A minibinder against a Panacea domain protein

The target is a Panacea domain-containing protein from the Rhizobium/Agrobacterium group.

Target sequence: MSYDPIKAAQVVAKLLRLSEAKALDAVKAVTLVYLCDREFITCWGLPILDENRVSMPHGPINFATYQHINGQVGPVPTGWKKLLSNQANHMVGLTREAADSNLDLLSRAEIETIEAVWGRFGHIDTWDLALWTQQKENIPEWEYPGDLMRPILLATIMEAVGIEDPAEACEAIEDNRRIDALFEEIRGH

Starting binder, 66 residues: MRKMTYSELLAEAIKFLMKYVNGEPLDEEEMKILEELADQAAYVDSKLFFNIKYLVYYFKFIKPRQ

The site comprises a helical stretch of the target from Glu168 to Arg187, a patch around Trp44 and Leu46, and a loop and helix from Asp104 to Glu112. All structures and effects on binding are a model's estimates, not measurements. Each round makes replacements in the parent, the best binder so far, and is compared with it.

Round 1 changes leucine 10 and leucine 55 to tryptophan, and computed binding falls sharply. In the parent, Leu10 in the first helix rests on the target's Ala172 and Asn176, and Leu55 in the third on its Phe183. The variant cannot be placed reliably, perhaps because one or both rings are too bulky.

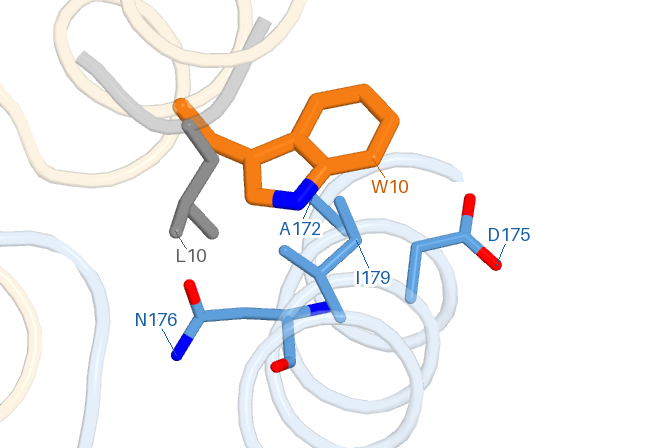
Leucine 10 to tryptophan, with the old side chain gray, the new one orange, and target residues Ala172, Asp175, Asn176 and Ile179 blue. These views use one predicted model apiece and draw its polar contacts as dashes; the text follows the consensus of the predictions, so the two can differ.

Tyrosine 6 and leucine 10, both in the first helix, become phenylalanine in round 2, which is predicted to be neutral. Position 6 trades its hydrogen bond to the target's Asn176 for wider packing and a backbone bond to Trp44. The binder's Phe10 reaches the target's Ile179 while Ile14 loses it, so gains and losses may cancel.

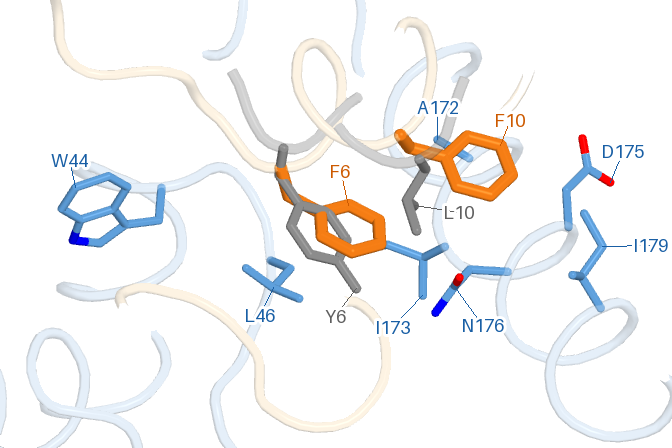
Tyrosine 6 and leucine 10 to phenylalanine, near target Trp44, Leu46, Asn176 and Ile179.

In round 3, leucine 17 and asparagine 51 become tyrosine, and the design ranks far worse. The original residues both touch the target's Phe183, and the asparagine hydrogen-bonds to its Asp180 and Arg187. Crowding is plausible, but the model finds no trustworthy arrangement to show it.

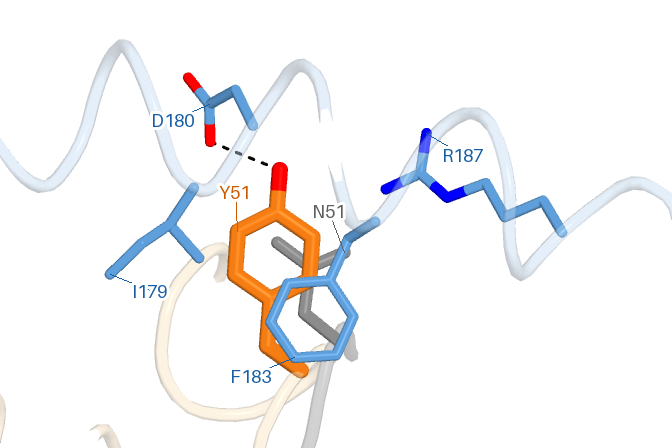
Asparagine 51 to tyrosine, beside target Asp180, Phe183 and Arg187.

Round 4 takes lysine 47 to arginine, leaving predicted affinity about the same. This third-helix position keeps its salt bridge to the target's Asp180 and adds one to Glu184, apparently to little benefit.

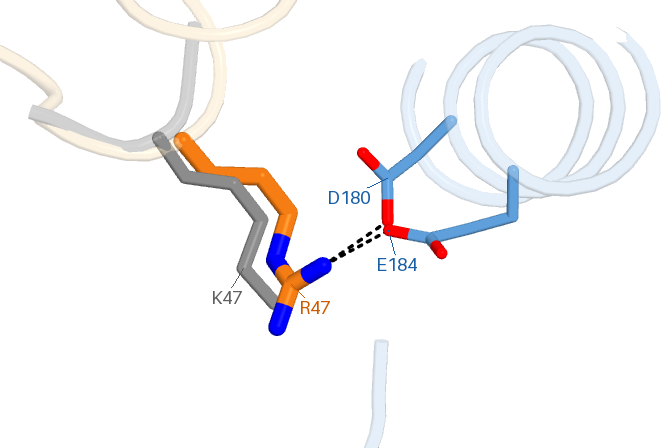
Lysine 47 to arginine, with target Asp180 and Glu184.

With serine 46 to valine in round 5, computed binding goes up. The serine, early in the third helix, only grazes target residues 104 to 107, whereas valine settles against Ser107. A small branched, nonpolar group probably fills this space better. The variant becomes the parent.

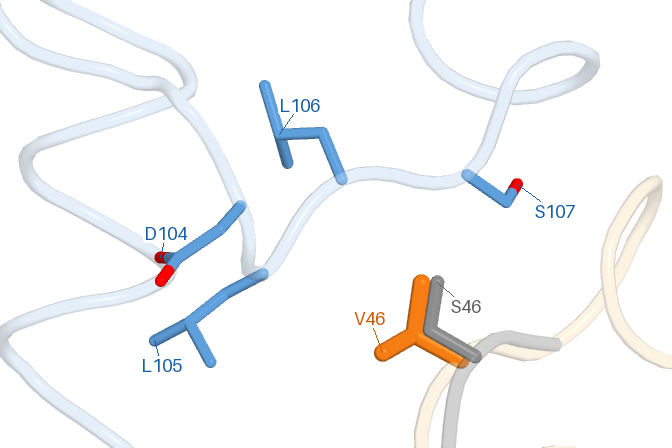
Serine 46 to valine, against target Asp104 to Ser107.

Round 6 combines valine 44 to threonine with valine 46 to tyrosine and is predicted to be strongly deleterious. At the end of the second helix, position 44 loses its packing on the target's Trp44 and its backbone bond to Ser107. The tyrosine reaches the target's Lys7 and Leu105, and the binder docks differently. Added polarity or added bulk could be responsible.

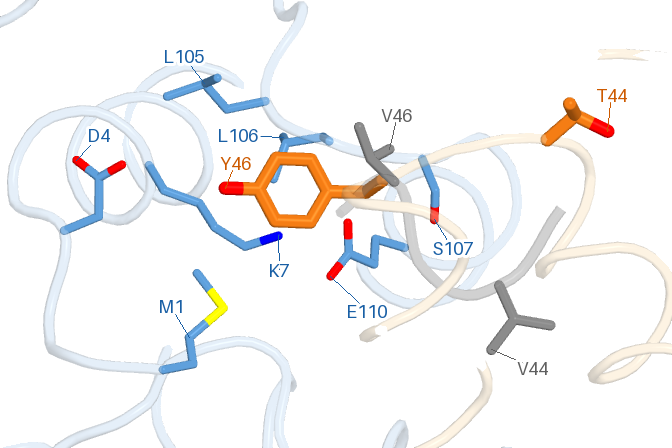
Valine 46 to tyrosine and valine 44 to threonine, with target Lys7, Leu105 and Ser107.

Leucine 10 to methionine and tyrosine 43 to arginine, in round 7, lower predicted affinity. The tyrosine, in the second helix, lies against the target's Trp44, Arg108, Ala109 and Glu112. Arginine forms a salt bridge with Glu112 but packs less widely and brings positive charge near Arg108. That may outweigh the methionine's new reach to the target's Asp175 and Ile179.

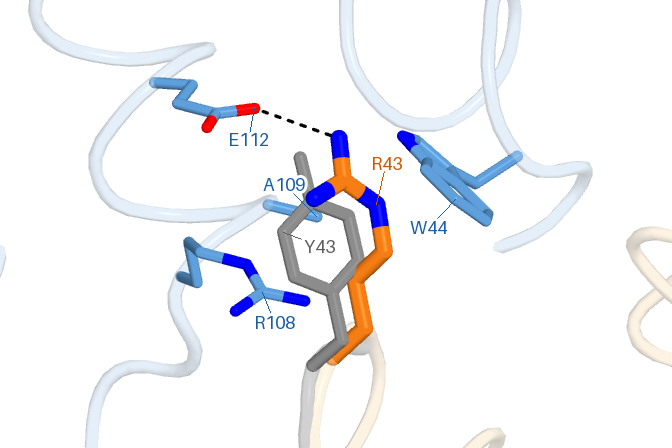
Tyrosine 43 to arginine, among target Trp44, Arg108, Ala109 and Glu112.

Round 8 changes serine 7 to lysine and phenylalanine 50 to aspartate, and the design ranks better. Both original residues hardly meet the target. From the first helix, lysine now forms a salt bridge with the target's Glu168, while the aspartate in the third gains a backbone hydrogen bond with its Arg187. Either may help, and both pass into the new parent.

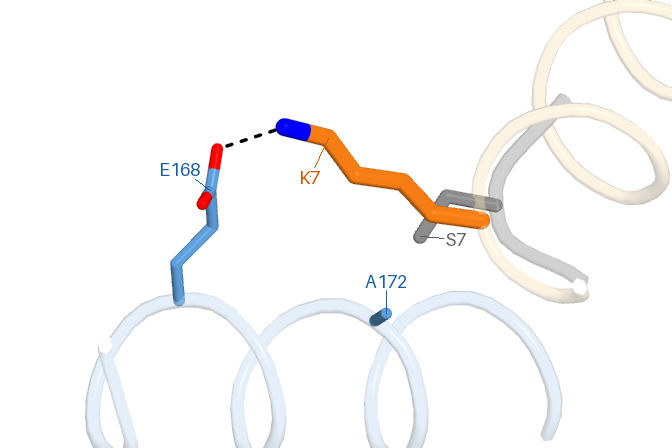
Serine 7 to lysine, near target Glu168 and Ala172.

Valine 46 to isoleucine, in round 9, is predicted to be neutral. Valine in this parent touches the target's Leu105 and Ser107, and isoleucine only Ser107. The extra carbon seems tolerated but unused.

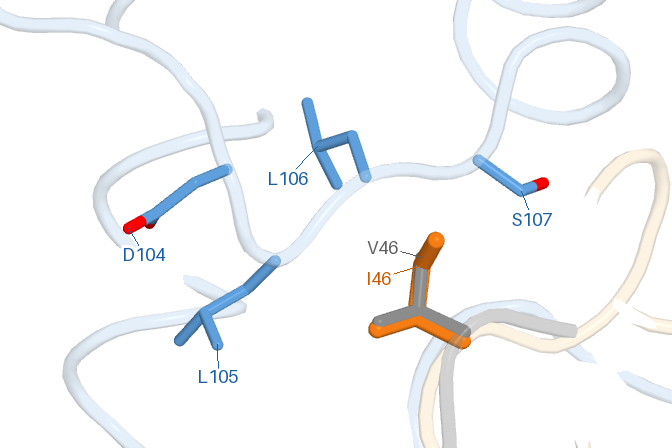
Valine 46 to isoleucine, beside target Leu105 and Ser107.

Round 10 takes valine 46 to serine and asparagine 51 to aspartate, and computed binding drops steeply. Serine gives up the packing on the target loop. Aspartate pairs with the target's Arg187 but puts negative charge beside Asp180, where the neutral amide could bond to both. The binder shifts, and both replacements may contribute.

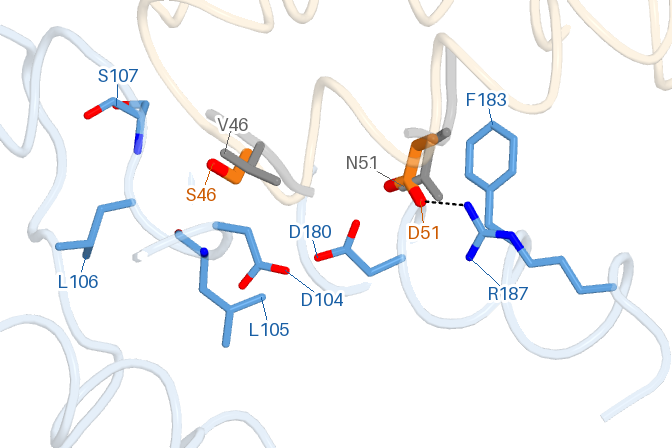
Asparagine 51 to aspartate and valine 46 to serine, with target Ser107, Asp180 and Arg187.

In round 11, leucine 10 to phenylalanine and tyrosine 20 to methionine rank worse. The phenylalanine exchanges the target's Ala172 for Asp175 and Ile179. Farther along the first helix, methionine scarcely reaches the target's Ile186, which the tyrosine covers. Since Phe10 also appears in the neutral round 2, the lost tyrosine is the likelier cause.

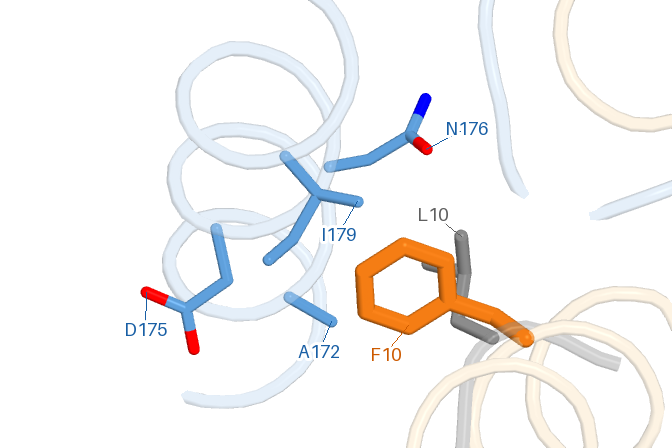
Leucine 10 to phenylalanine, with target Ala172, Asp175, Asn176 and Ile179.

Round 12 pairs tyrosine 6 to phenylalanine with aspartate 45 to histidine, and predicted affinity is higher. Position 6 again loses its hydrogen bond to the target's Asn176, packs against it instead, and bonds to Trp44 backbone to backbone. The binder's Lys7, Leu10 and Leu17 also gain packing. Loop position 45 has little contact before or after, though removing an acid near an acidic surface may help. Both replacements are carried forward.

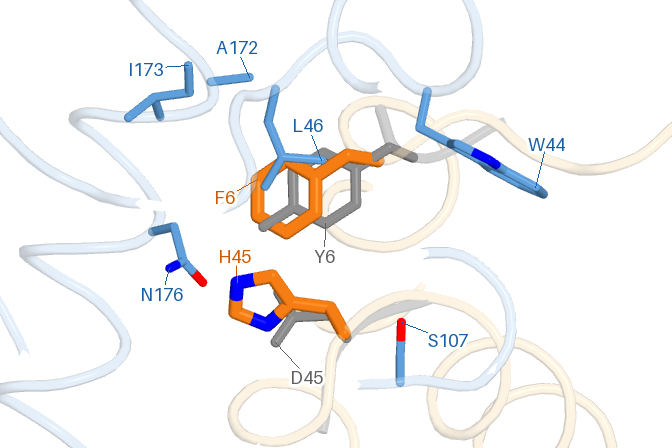
Tyrosine 6 to phenylalanine and aspartate 45 to histidine, near target Trp44, Leu46, Ser107 and Asn176.

Phenylalanine 6 to tyrosine and tyrosine 54 to phenylalanine, in round 13, are together predicted to be deleterious. Position 6 regains its hydrogen bond to the target's Asn176 but loses the backbone bond to Trp44, possibly a poor trade. In the third helix, either ring at 54 touches the target's Phe183, Ile186 and Arg187, so contacts reveal no cost there.

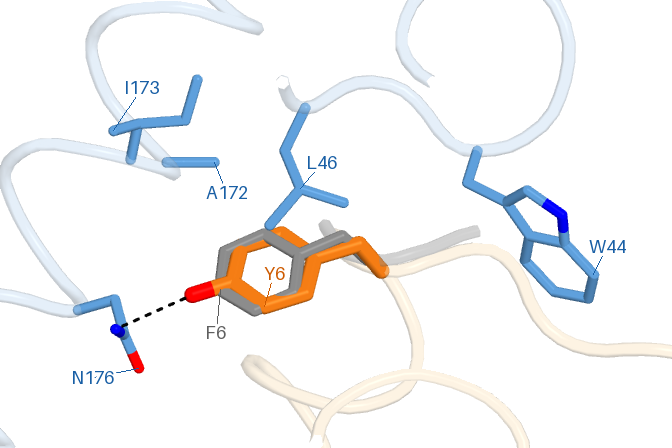
Phenylalanine 6 to tyrosine, with target Trp44, Leu46 and Asn176.

Round 14 changes lysine 3 to aspartate and histidine 45 to arginine, and the design ranks far worse. In the parent, the lysine lies on the target's Trp44, which a short acid would probably cover poorly. With no dependable model of the complex, the two loop replacements cannot be separated.

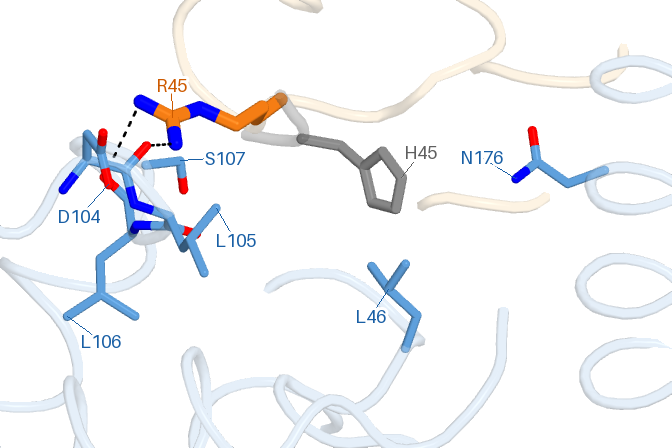
Histidine 45 to arginine, near target Leu46, Ser107 and Asn176.

Round 15 tries lysine 3 to glutamine and histidine 45 to serine, and computed binding holds roughly steady. Glutamine still lies on the target's Trp44, and serine remains marginal, suggesting that neither the positive charge nor the histidine ring is essential. The binder's Phe6 loses its backbone bond to Trp44 without evident penalty, so that bond may matter little.

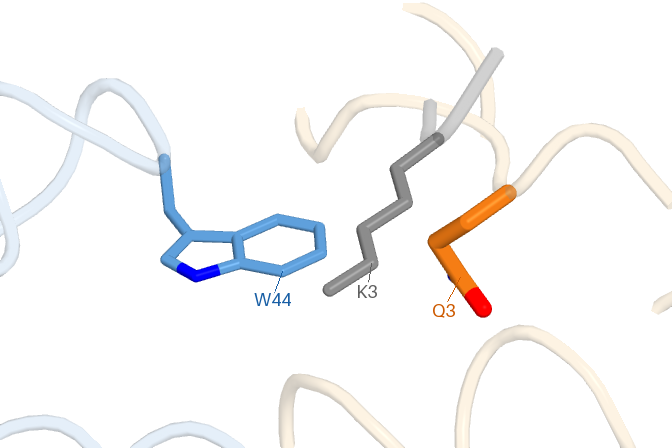
Lysine 3 to glutamine, against target Trp44.

In round 16, proline 25 to glutamate ranks level with the parent. Neither residue at this loop position makes lasting contact with the target.

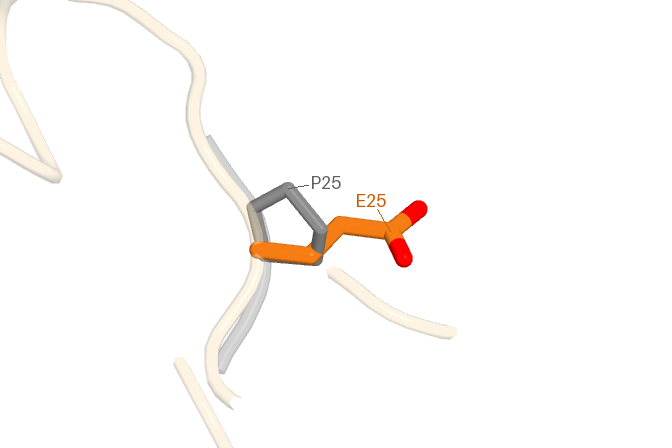
Proline 25 to glutamate, with no target residue close enough to draw.

Phenylalanine 6 to histidine and lysine 47 to arginine, in round 17, give much lower predicted affinity. Histidine still touches the target's Leu46 and Asn176 but lacks the backbone bond to Trp44, and the binder's Leu10 and Tyr54 lose some packing. Arginine pairs with the target's Asp180 and is neutral by itself in round 4, so suspicion falls on the smaller, more polar ring.

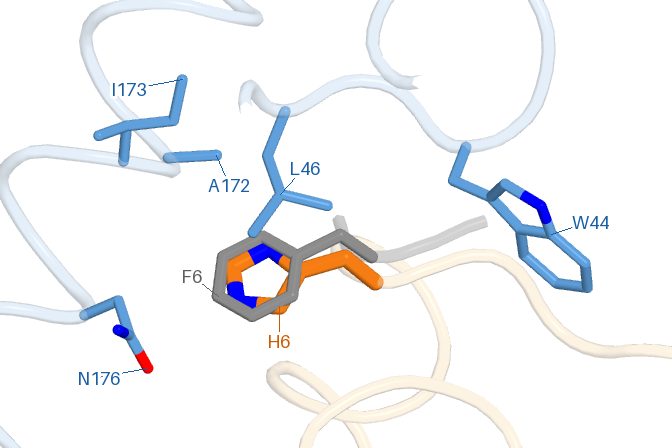
Phenylalanine 6 to histidine, with target Trp44, Leu46 and Asn176.

Round 18 takes tyrosine 43 to glutamate and tyrosine 54 to phenylalanine, and computed binding goes down. Glutamate keeps backbone bonds to the target's Ser107 and Ala109 but loses the ring's packing and its hydrogen bond to Glu112, a plausible cause. Phe54 keeps its contacts, yet appears in two lower-ranking variants and cannot be cleared.

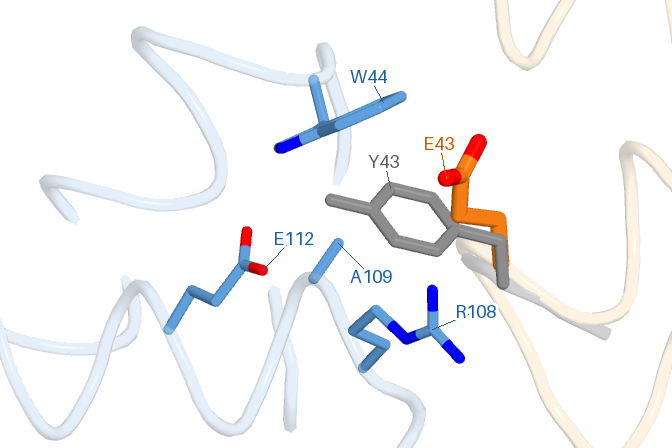
Tyrosine 43 to glutamate, among target Trp44, Arg108, Ala109 and Glu112.

The best design is that of round 12, which ranks far better than the start and has a confidently predicted interface. It carries tyrosine 6 to phenylalanine, serine 7 to lysine, aspartate 45 to histidine, serine 46 to valine and phenylalanine 50 to aspartate.

Final sequence: MRKMTFKELLAEAIKFLMKYVNGEPLDEEEMKILEELADQAAYVHVKLFDNIKYLVYYFKFIKPRQ

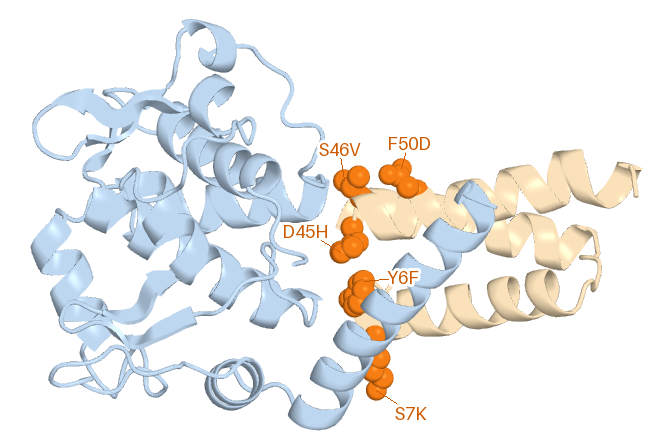
The final complex, with the target pale blue, the binder pale orange, and side chains that differ from the start as orange spheres.

The predictions favor a binder that lines the target's helix from Ala172 to Ile186 with leucines at 10, 17 and 55, isoleucine at 14 and tyrosines at 20 and 54. Near the target's Trp44 they favor phenylalanine at binder position 6, tyrosine at 43, valine at 44 and a long side chain at 3. Position 46 suits valine or isoleucine against the target's Ser107, the only gain traced to a single replacement.

Among polar groups, the modelled interface favors lysine at 7 facing the target's Glu168, together with aspartate at 50, lysine or arginine at 47 facing Asp180, and a neutral amide at 51 between Asp180 and Arg187. Though the evidence comes from paired replacements, the predictions argue against much bulkier rings at 10, 17, 46, 51 and 55, charge at 43, acids at 3 and 51, and histidine at 6. An added salt bridge does not by itself ensure higher predicted affinity.